# Substitutions in a nanobody designed against an EthD domain-containing protein

The target is an EthD domain-containing protein from Talaromyces marneffei, possibly one domain of a longer chain. The site spans helices, strands and loops, mixing charged side chains with hydrophobic ones. All structures and effects described here come from computation, not from experiment.

Target sequence: MAKGILYILVSPGQEVSTEQVHTWFTTTKSSIPGLLATSTYSAIDDQKPEHLAVERVFRTLALQPGPDLPAQDYNDWYEQEHIPLLSEVPGWLKSTRWVLKQATSSKHSNELGGKGLSNFLSVHEWESMASFKTEEFKRATNTPWRDRIIPKLDKSLEERRNFGKGRRI

Starting nanobody: EVQLVESGGGVVQPGGSLRLSCVASRITVSSVDMAWYRQTPGNQRDWLATIKDSGKITYADSVKGRFTVSRDNAKNTVYLQMNSLRPEDTALYYCRDEINEYWGQGTLVTVSS

Structure prediction before any mutation:
């Protein structure tokens, strides 16, 4: 049986609090067949000092190889160089990679239906934002191989986010 | 989405000066480490200088004394002042958010007579 994730990105309206979203998910998760574990996290991309000081960071990258980059070359770089180098960075905890199987969205997120989605999602877990200031991180994200890969990504489909520690459900 | 937009590139004679700008949106340049790189065809991007969120600035030996980085927080902009330019400074110049791994599109500097 293949393992997968359900990646849910929520942008609630002004009338809905973060607590209401967490409560909704907590009550709803039992209705998801095959669910093994759940976690929720809050976005920290606004660069506020309290968000930059969180003790657990999840960085997600939804990336799409463009027409001049075969998917196998992107996957080889990620698996053979990128993750191994990241794993040497102080504060690295885990990296996982996922391939898009299915997506749905609400009306406000419906750009996905007409413009496509990135096929690849990477999730990196870190002890804190301090890892990104290390020389090991700078080296891992500035290699000749990466310099051949990154310019060939489809930037119009790129989605990058940082999440801080939320509530465990 | 985050955008970094470089500008100020152009053609200049040896010994001349140029000032590059990197205007950021959706990030605050004073909350991250911002850097300048350059790239010639067929080569990897070379690091030139970094301004840390603290304001500390470091330079690669190849440009120390000729290039100066500064930051204007009110305009959310980082600058690279390039003096005493040489033909070997001809390259595409990029700014980068070192923390979040965003790159600009690059601005071309050509130093020739």
């Amino acid at each position: 049986m293949a393992k997968g994730i359900l990646y849910i990105l929520v942008s609630p309206g002004q009338e809905v609090s973060t607590e209401q979203v967490h409560t909704w998910f907590t009550t709803t998760k039992s209705s998801i067949p095959g669910l093994l574990a759940t976690s929720t996290y809050s976005a920290i991309d606004d660069q506020k000092p309290e968000h930059l000081a969180v003790e657990r960071v999840f960085r997600t990258l939804a990336l799409q190889p463009g027409p001049d980059l075969p998917a196998q070359d992107y996957n080889d770089w990620y698996e053979q160089e990128h993750i191994p180098l990241l794993s040497e960075v102080p504060g690295w905890l885990k990296s996982t990679r996922w391939v898009l199987k299915q997506a749905t969205s609400s009306k406000h997120s419906n750009e996905l239906g007409g413009k496509g989605l990135s096929n690849f999602l990477s999730v990196h877990e870190w002890e804190s934002m301090a890892s990104f200031k290390t020389e090991e991180f700078k080296r891992a994200t500035n290699t000749p191989w990466r310099d051949r890969i990154i310019p060939k990504l489809d930037k119009s489909l790129e989605e990058r986010r940082n999440f801080g520690k939320g509530r465990r459900i | 989405e985050v955008q970094l937009v470089e500008s100020g590139g152009g053609v200049v004679q040896p010994g001349g000066s140029l000032r590059l700008s990197c205007v950021a949106s959706r990030i605050t340049v004073s909350s991250v480490d911002m850097a300048w790189y350059r790239q010639t065809p067929g080569n990897q991007r070379d690091w030139l200088a970094t301004i840390k969120d603290s304001g500390k600035i470091t330079y690669a030996d190849s440009v120390k004394g000729r290039f100066t980085v500064s930051r204007d927080n009110a305009k959310n902009t980082v600058y690279l002042q390039m003096n005493s330019l040489r033909p070997e400074d001809t390259a595409l110049y990029y700014c980068r958010d070192e923390i979040n791994e965003y790159w600009g599109q690059g601005t071309l500097v050509t130093v020739s007579s």

Residues are numbered sequentially along each chain, not by an antibody scheme. Every substitution is in the nanobody, and each mutant is compared with the parent sequence, the best design so far.

## Tyr102 to Arg

Problem: What happens when Tyr102 in CDR3 becomes Arg?

Solution: Predicted affinity is essentially unchanged, so the parent stays. Tyr102 packs against target Arg160. The arginine forms a salt bridge with target Glu158 but lies near the positive Arg160, so attraction and repulsion may cancel.

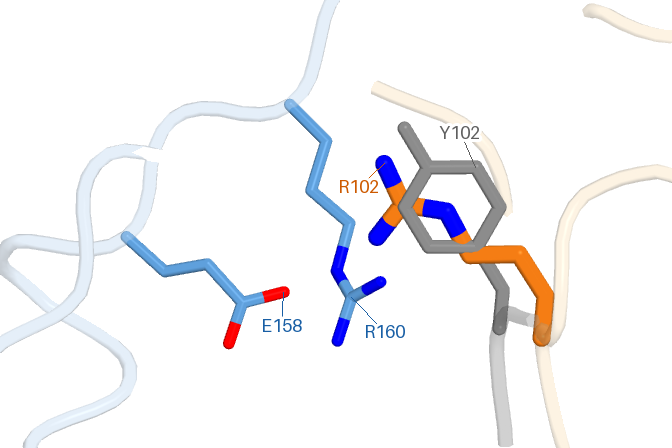
Tyr102 to Arg beside target Glu158 and Arg160, with the old side chain gray, the new one orange and target residues blue. Throughout, dashed lines are the polar contacts of just the one model drawn; only those that persist from model to model count as bonds in the text.

## Asn100 to Tyr, Glu101 to Gln and Tyr102 to Phe

Problem: How does CDR3 respond to these three neighboring substitutions?

Solution: Predicted binding is far weaker, and the mutant is dropped. In the parent, Asn100 hydrogen-bonds to target Arg59 and Asn162, Glu101 forms salt bridges with target Arg59 and Arg146, and Tyr102 rests on target Arg160. The mutant has no reliable pose, and no single substitution can be blamed.

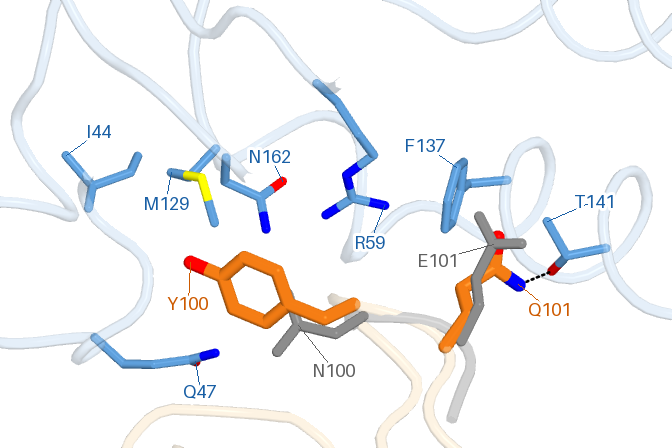
Asn100 to Tyr and Glu101 to Gln, with target residues including Arg59, Phe137, Thr141 and Asn162.

## Asp33 to Gly

Problem: Asp33 lies in CDR1. What follows from changing it to Gly?

Solution: The mutant is expected to be a much weaker binder and is discarded. Asp33 only grazes target Lys133, too little contact to explain why the mutant cannot be placed with confidence. Lost negative charge or a looser backbone may contribute.

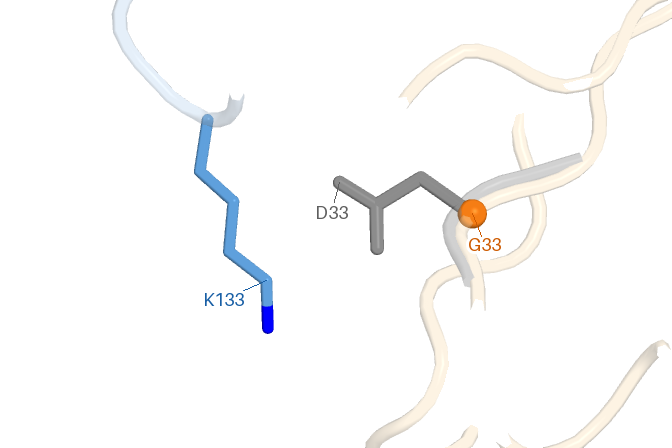
Asp33 to Gly near target Lys133, with the mutant laid onto the parent's pose.

## Ile99 to Met

Problem: What does Met do in place of Ile99 in CDR3?

Solution: Predicted binding is about the same, and Ile99 is retained. Both residues pack against target Phe132 and Lys133 and hydrogen-bond through their backbone to target Arg59. A flexible hydrophobic side chain apparently serves as well as a branched one of similar size.

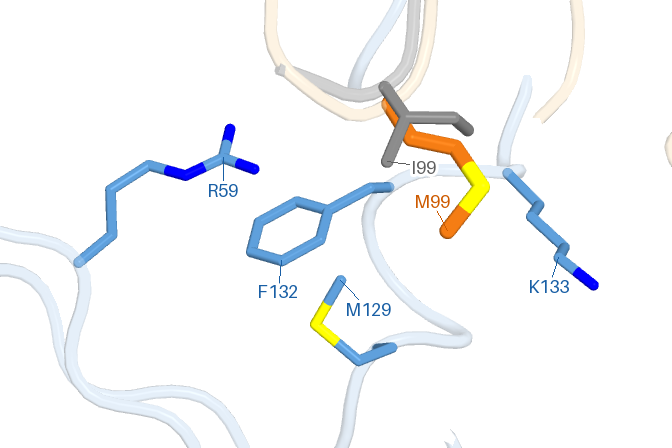
Ile99 to Met among target Arg59, Met129, Phe132 and Lys133.

## Asn100 to Pro

Problem: What is the effect of Asn100 to Pro in CDR3?

Solution: Predicted affinity is much lower, so Asn100 stays. Its amide hydrogen-bonds to target Arg59 and Asn162. Proline has no polar side chain and restricts the backbone, either of which could explain why no dependable pose emerges.

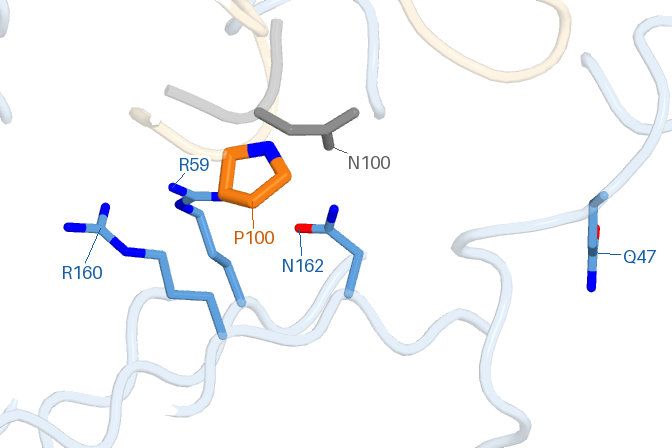
Asn100 to Pro with target Gln47, Arg59, Arg160 and Asn162.

## Asp53 to Tyr

Problem: In CDR2, Asp53 becomes Tyr. How does the mutant compare?

Solution: It is far inferior by the computed score and is set aside. Asp53 forms a salt bridge with target Lys133, which the bulky, neutral tyrosine cannot make. That loss may be why the mutant's placement is uncertain.

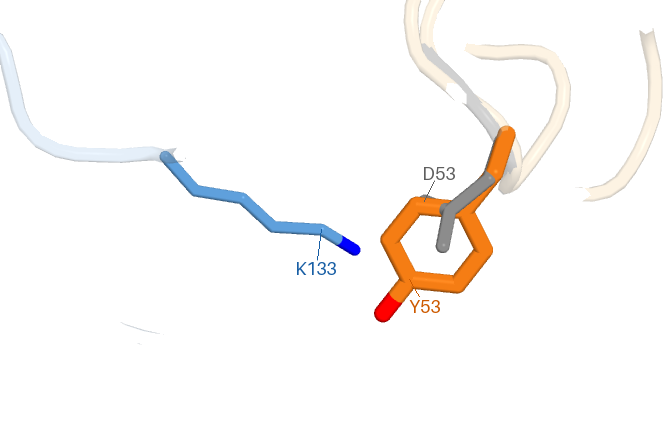
Asp53 to Tyr near target Lys133, with the mutant laid onto the parent's pose.

## Ile99 to Thr

Problem: What does Ile99 to Thr do in CDR3?

Solution: Predicted binding is weaker, and the parent stands. Ile99 lies against target Phe132 and Lys133, whereas the mutant has no trustworthy pose. Since methionine is tolerated, threonine is probably too small or too polar for this surface.

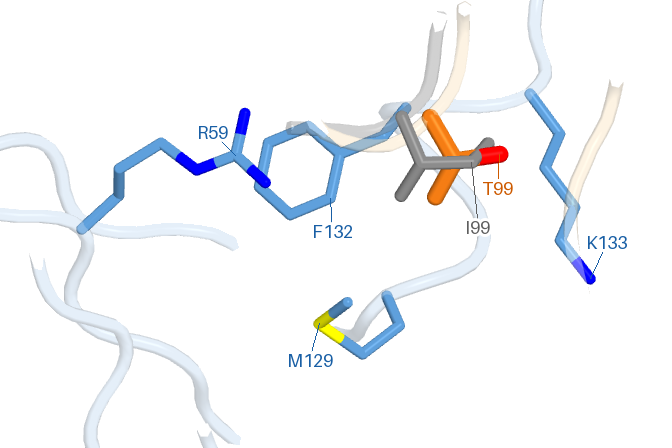
Ile99 to Thr among target Arg59, Met129, Phe132 and Lys133.

## Ile57 to Leu, Glu98 to Asp and Tyr102 to Arg

Problem: What comes of combining Ile57 to Leu in CDR2 with Glu98 to Asp and Tyr102 to Arg in CDR3?

Solution: Predicted affinity is higher, and all three substitutions enter the parent sequence. Neither residue at position 57 makes steady contact. Glu98 only brushes target Phe132, Phe137 and Lys138, while the shorter Asp98 packs against Lys138. Arg102 pairs with target Glu158 and packs on target Arg160 despite their like charges. The nanobody's framework Trp103 also gains contact with target Asn142. Arg102 alone makes little difference, and the gain cannot be assigned to one substitution.

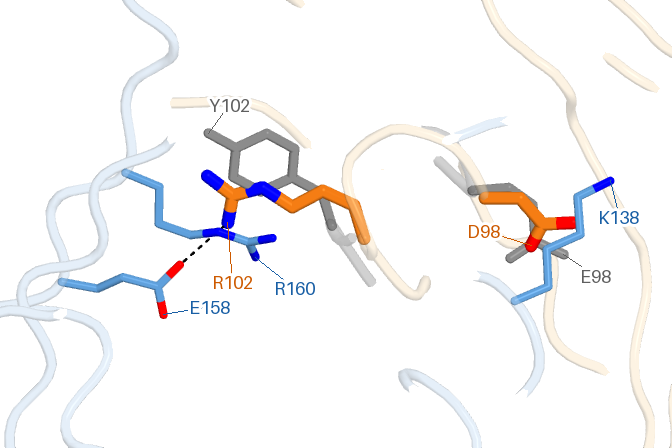
Glu98 to Asp and Tyr102 to Arg with target Lys138, Glu158 and Arg160.

## Asp98 to Asn

Problem: What happens when Asp98 in CDR3 is exchanged for Asn?

Solution: A much weaker binder is expected, so Asp98 remains. The aspartate packs against target Lys138, while the mutant lacks a credible pose. Asparagine has nearly the same shape, which suggests that negative charge matters beside this lysine, even without a modelled salt bridge.

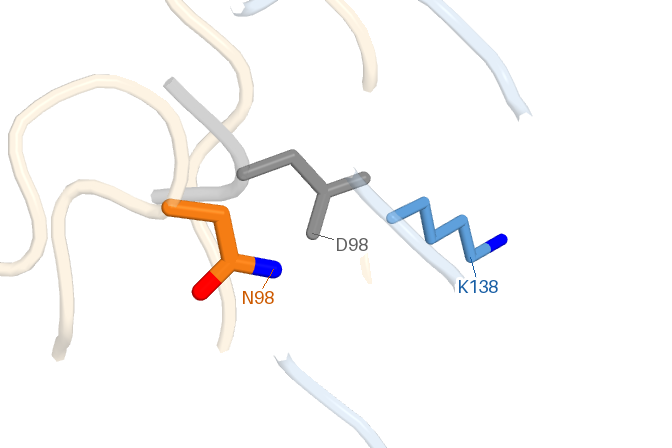
Asp98 to Asn beside target Lys138.

## Asp98 to Glu, Glu101 to Gln and Arg102 to Tyr

Problem: How does CDR3 fare with two starting residues restored and Gln replacing Glu101?

Solution: Predicted affinity is lower, and none of the three is kept. Position 98 goes from packing on target Lys138 to grazing it, Tyr102 lacks the salt bridge to target Glu158, and the nanobody's Trp103 loses target Asn142. Gln101 replaces salt bridges to target Arg59 and Arg146 with a hydrogen bond and packing, respectively. The reversions could account for the decline, so it does not show that position 101 needs a charge.

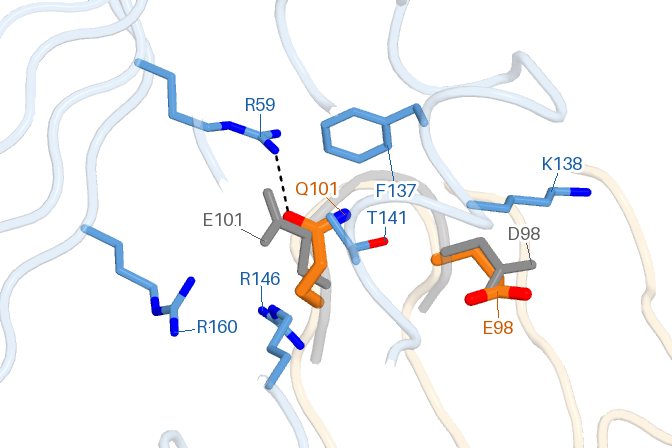
Asp98 to Glu and Glu101 to Gln, with target residues including Arg59, Lys138 and Arg146.

## Lys52 to Glu

Problem: What does reversing a CDR2 charge, Lys52 to Glu, do?

Solution: The mutant is expected to be a stronger binder and becomes the parent sequence. Lys52 has no steady contact, whereas Glu52 forms a salt bridge with target Lys133. The nanobody's Asp33 now does so too. Replacing a positive charge with a negative one probably makes this patch a better partner for the lysine.

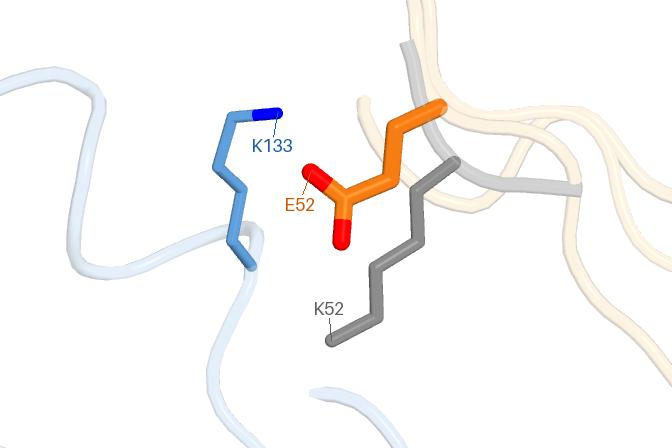
Lys52 to Glu beside target Lys133.

## Asn100 to Ser

Problem: How does Ser compare with Asn100 in CDR3?

Solution: Predicted binding is far weaker, and Asn100 is kept. In this parent, its side chain hydrogen-bonds to target Arg59 and its backbone to target Arg160. The serine mutant gives no reliable pose. Polarity alone seems insufficient, and the reach and geometry of the amide may be needed.

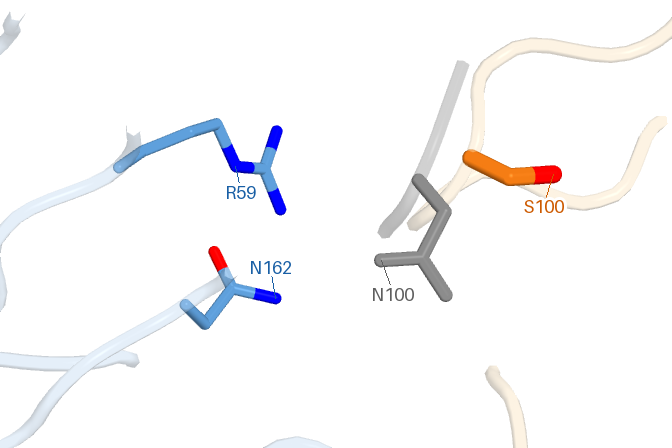
Asn100 to Ser with target Arg59 and Asn162.

## Thr50 to Ile, Ile99 to Val and Asn100 to Val

Problem: What results from Thr50 to Ile in CDR2 together with valines at CDR3 positions 99 and 100?

Solution: Predicted affinity is far lower, and the parent is unchanged. Thr50 makes only glancing contact with target Lys138, Ile99 packs against target Phe132 and Lys133, and Asn100 bonds to target Arg59. The mutant cannot be positioned confidently. Losing the amide fits the other results at position 100, but the three effects cannot be separated.

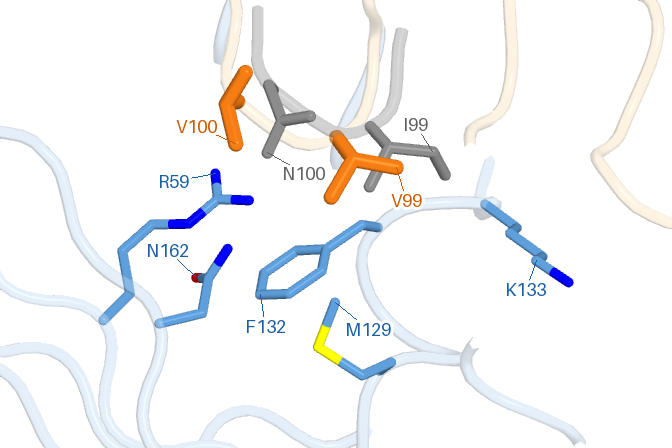
Ile99 to Val and Asn100 to Val, with target Arg59, Met129, Phe132, Lys133 and Asn162.

## Arg96 to Met

Problem: At the base of CDR3, what is the effect of Arg96 to Met?

Solution: By the computed score the mutant is greatly inferior, so it is not carried forward. Arg96 hydrogen-bonds to both the backbone and side chain of target Thr141, though it lies near the positive target Arg146. Methionine cannot donate those bonds, and no dependable pose is found. The bonds probably outweigh the repulsion.

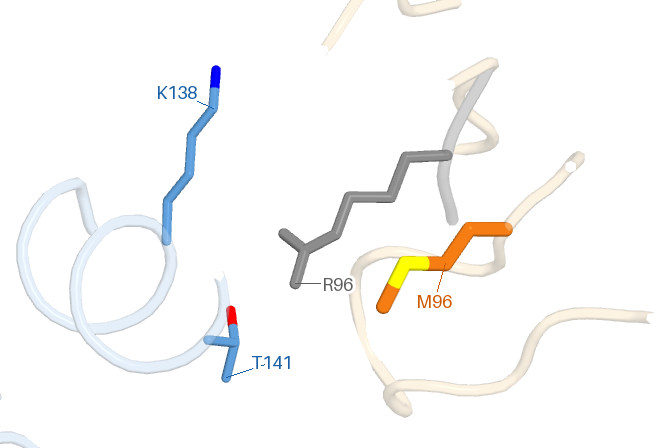
Arg96 to Met with target Lys138 and Thr141.

## Ser31 to Tyr

Problem: What happens when Ser31 in CDR1 becomes Tyr?

Solution: Predicted binding is stronger, and Tyr31 joins the parent sequence. Ser31 scarcely reaches target Gln47, whereas the broad ring packs along target Asp46, Gln47, Lys48 and Pro49. The nanobody's Thr28 also gains hydrogen bonds to target Asp46, and its Asp53 meets target Pro49. The tyrosine appears to cover surface that serine leaves unused.

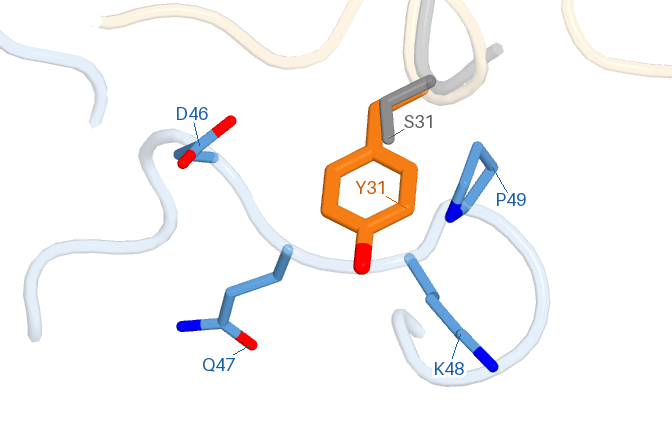
Ser31 to Tyr alongside target Asp46, Gln47, Lys48 and Pro49.

## Glu101 to Ala

Problem: How does the design respond to Glu101 to Ala in CDR3?

Solution: Predicted affinity is higher, and Ala101 is adopted. The salt bridges to target Arg59 and Arg146 disappear, but alanine still packs against target Phe137 and Thr141, and its backbone hydrogen-bonds to Arg146. Perhaps those bridges do not repay the cost of burying a long, charged side chain, and a small one fits more closely.

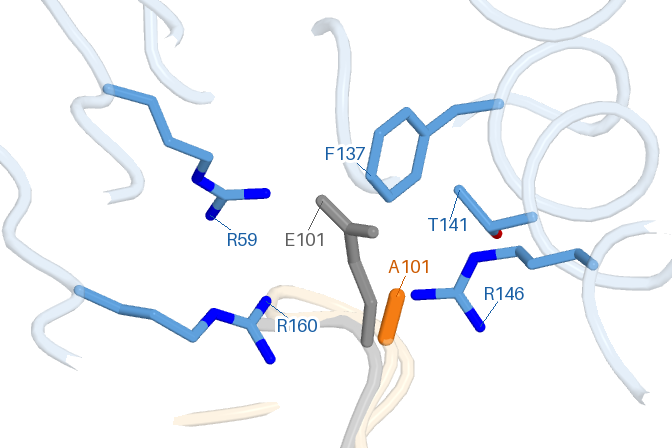
Glu101 to Ala among target Arg59, Phe137, Thr141, Arg146 and Arg160.

## What the predictions favor

The best design carries Ser31 to Tyr, Lys52 to Glu, Ile57 to Leu, Glu98 to Asp, Glu101 to Ala and Tyr102 to Arg. Its predicted binding is far stronger than that of the starting nanobody, and its interface is modelled with confidence.

Final nanobody: EVQLVESGGGVVQPGGSLRLSCVASRITVSYVDMAWYRQTPGNQRDWLATIEDSGKLTYADSVKGRFTVSRDNAKNTVYLQMNSLRPEDTALYYCRDDINARWGQGTLVTVSS

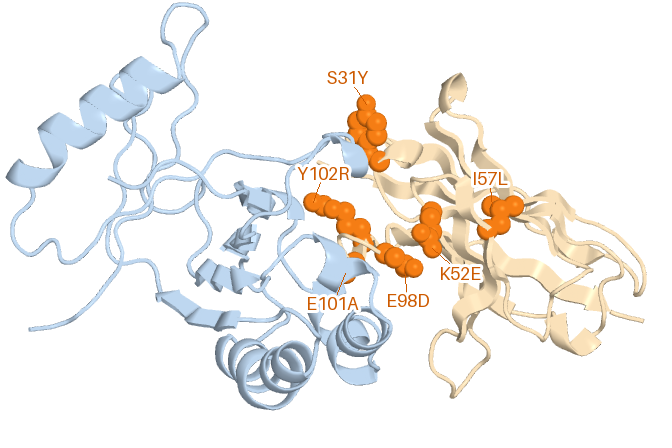
The final complex, with the target pale blue, the nanobody pale orange and side chains that differ from the start as orange spheres.

The predictions favor acidic side chains facing the target's lysines: Asp33, Glu52 and Asp53 around Lys133, and Asp98 beside Lys138. In CDR3, they favor Arg96 donating hydrogen bonds to target Thr141, Ile or Met at 99 against target Phe132, the Asn100 amide facing target Arg59 and Asn162, and a small Ala101 against target Phe137. In CDR1, a large aromatic at 31 suits the target stretch from Asp46 to Pro49.

Leu57 and Arg102 have no demonstrated benefit of their own. Framework Gln44 and Arg45 contact the target between Asn142 and Asp147, but remain untested.

The predictions argue against removing the negative charge at 33, 53 or 98, replacing Arg96 or Asn100, or putting a small polar residue at 99. They also caution against keeping a residue merely for its salt bridges, since alanine outperforms glutamate at 101.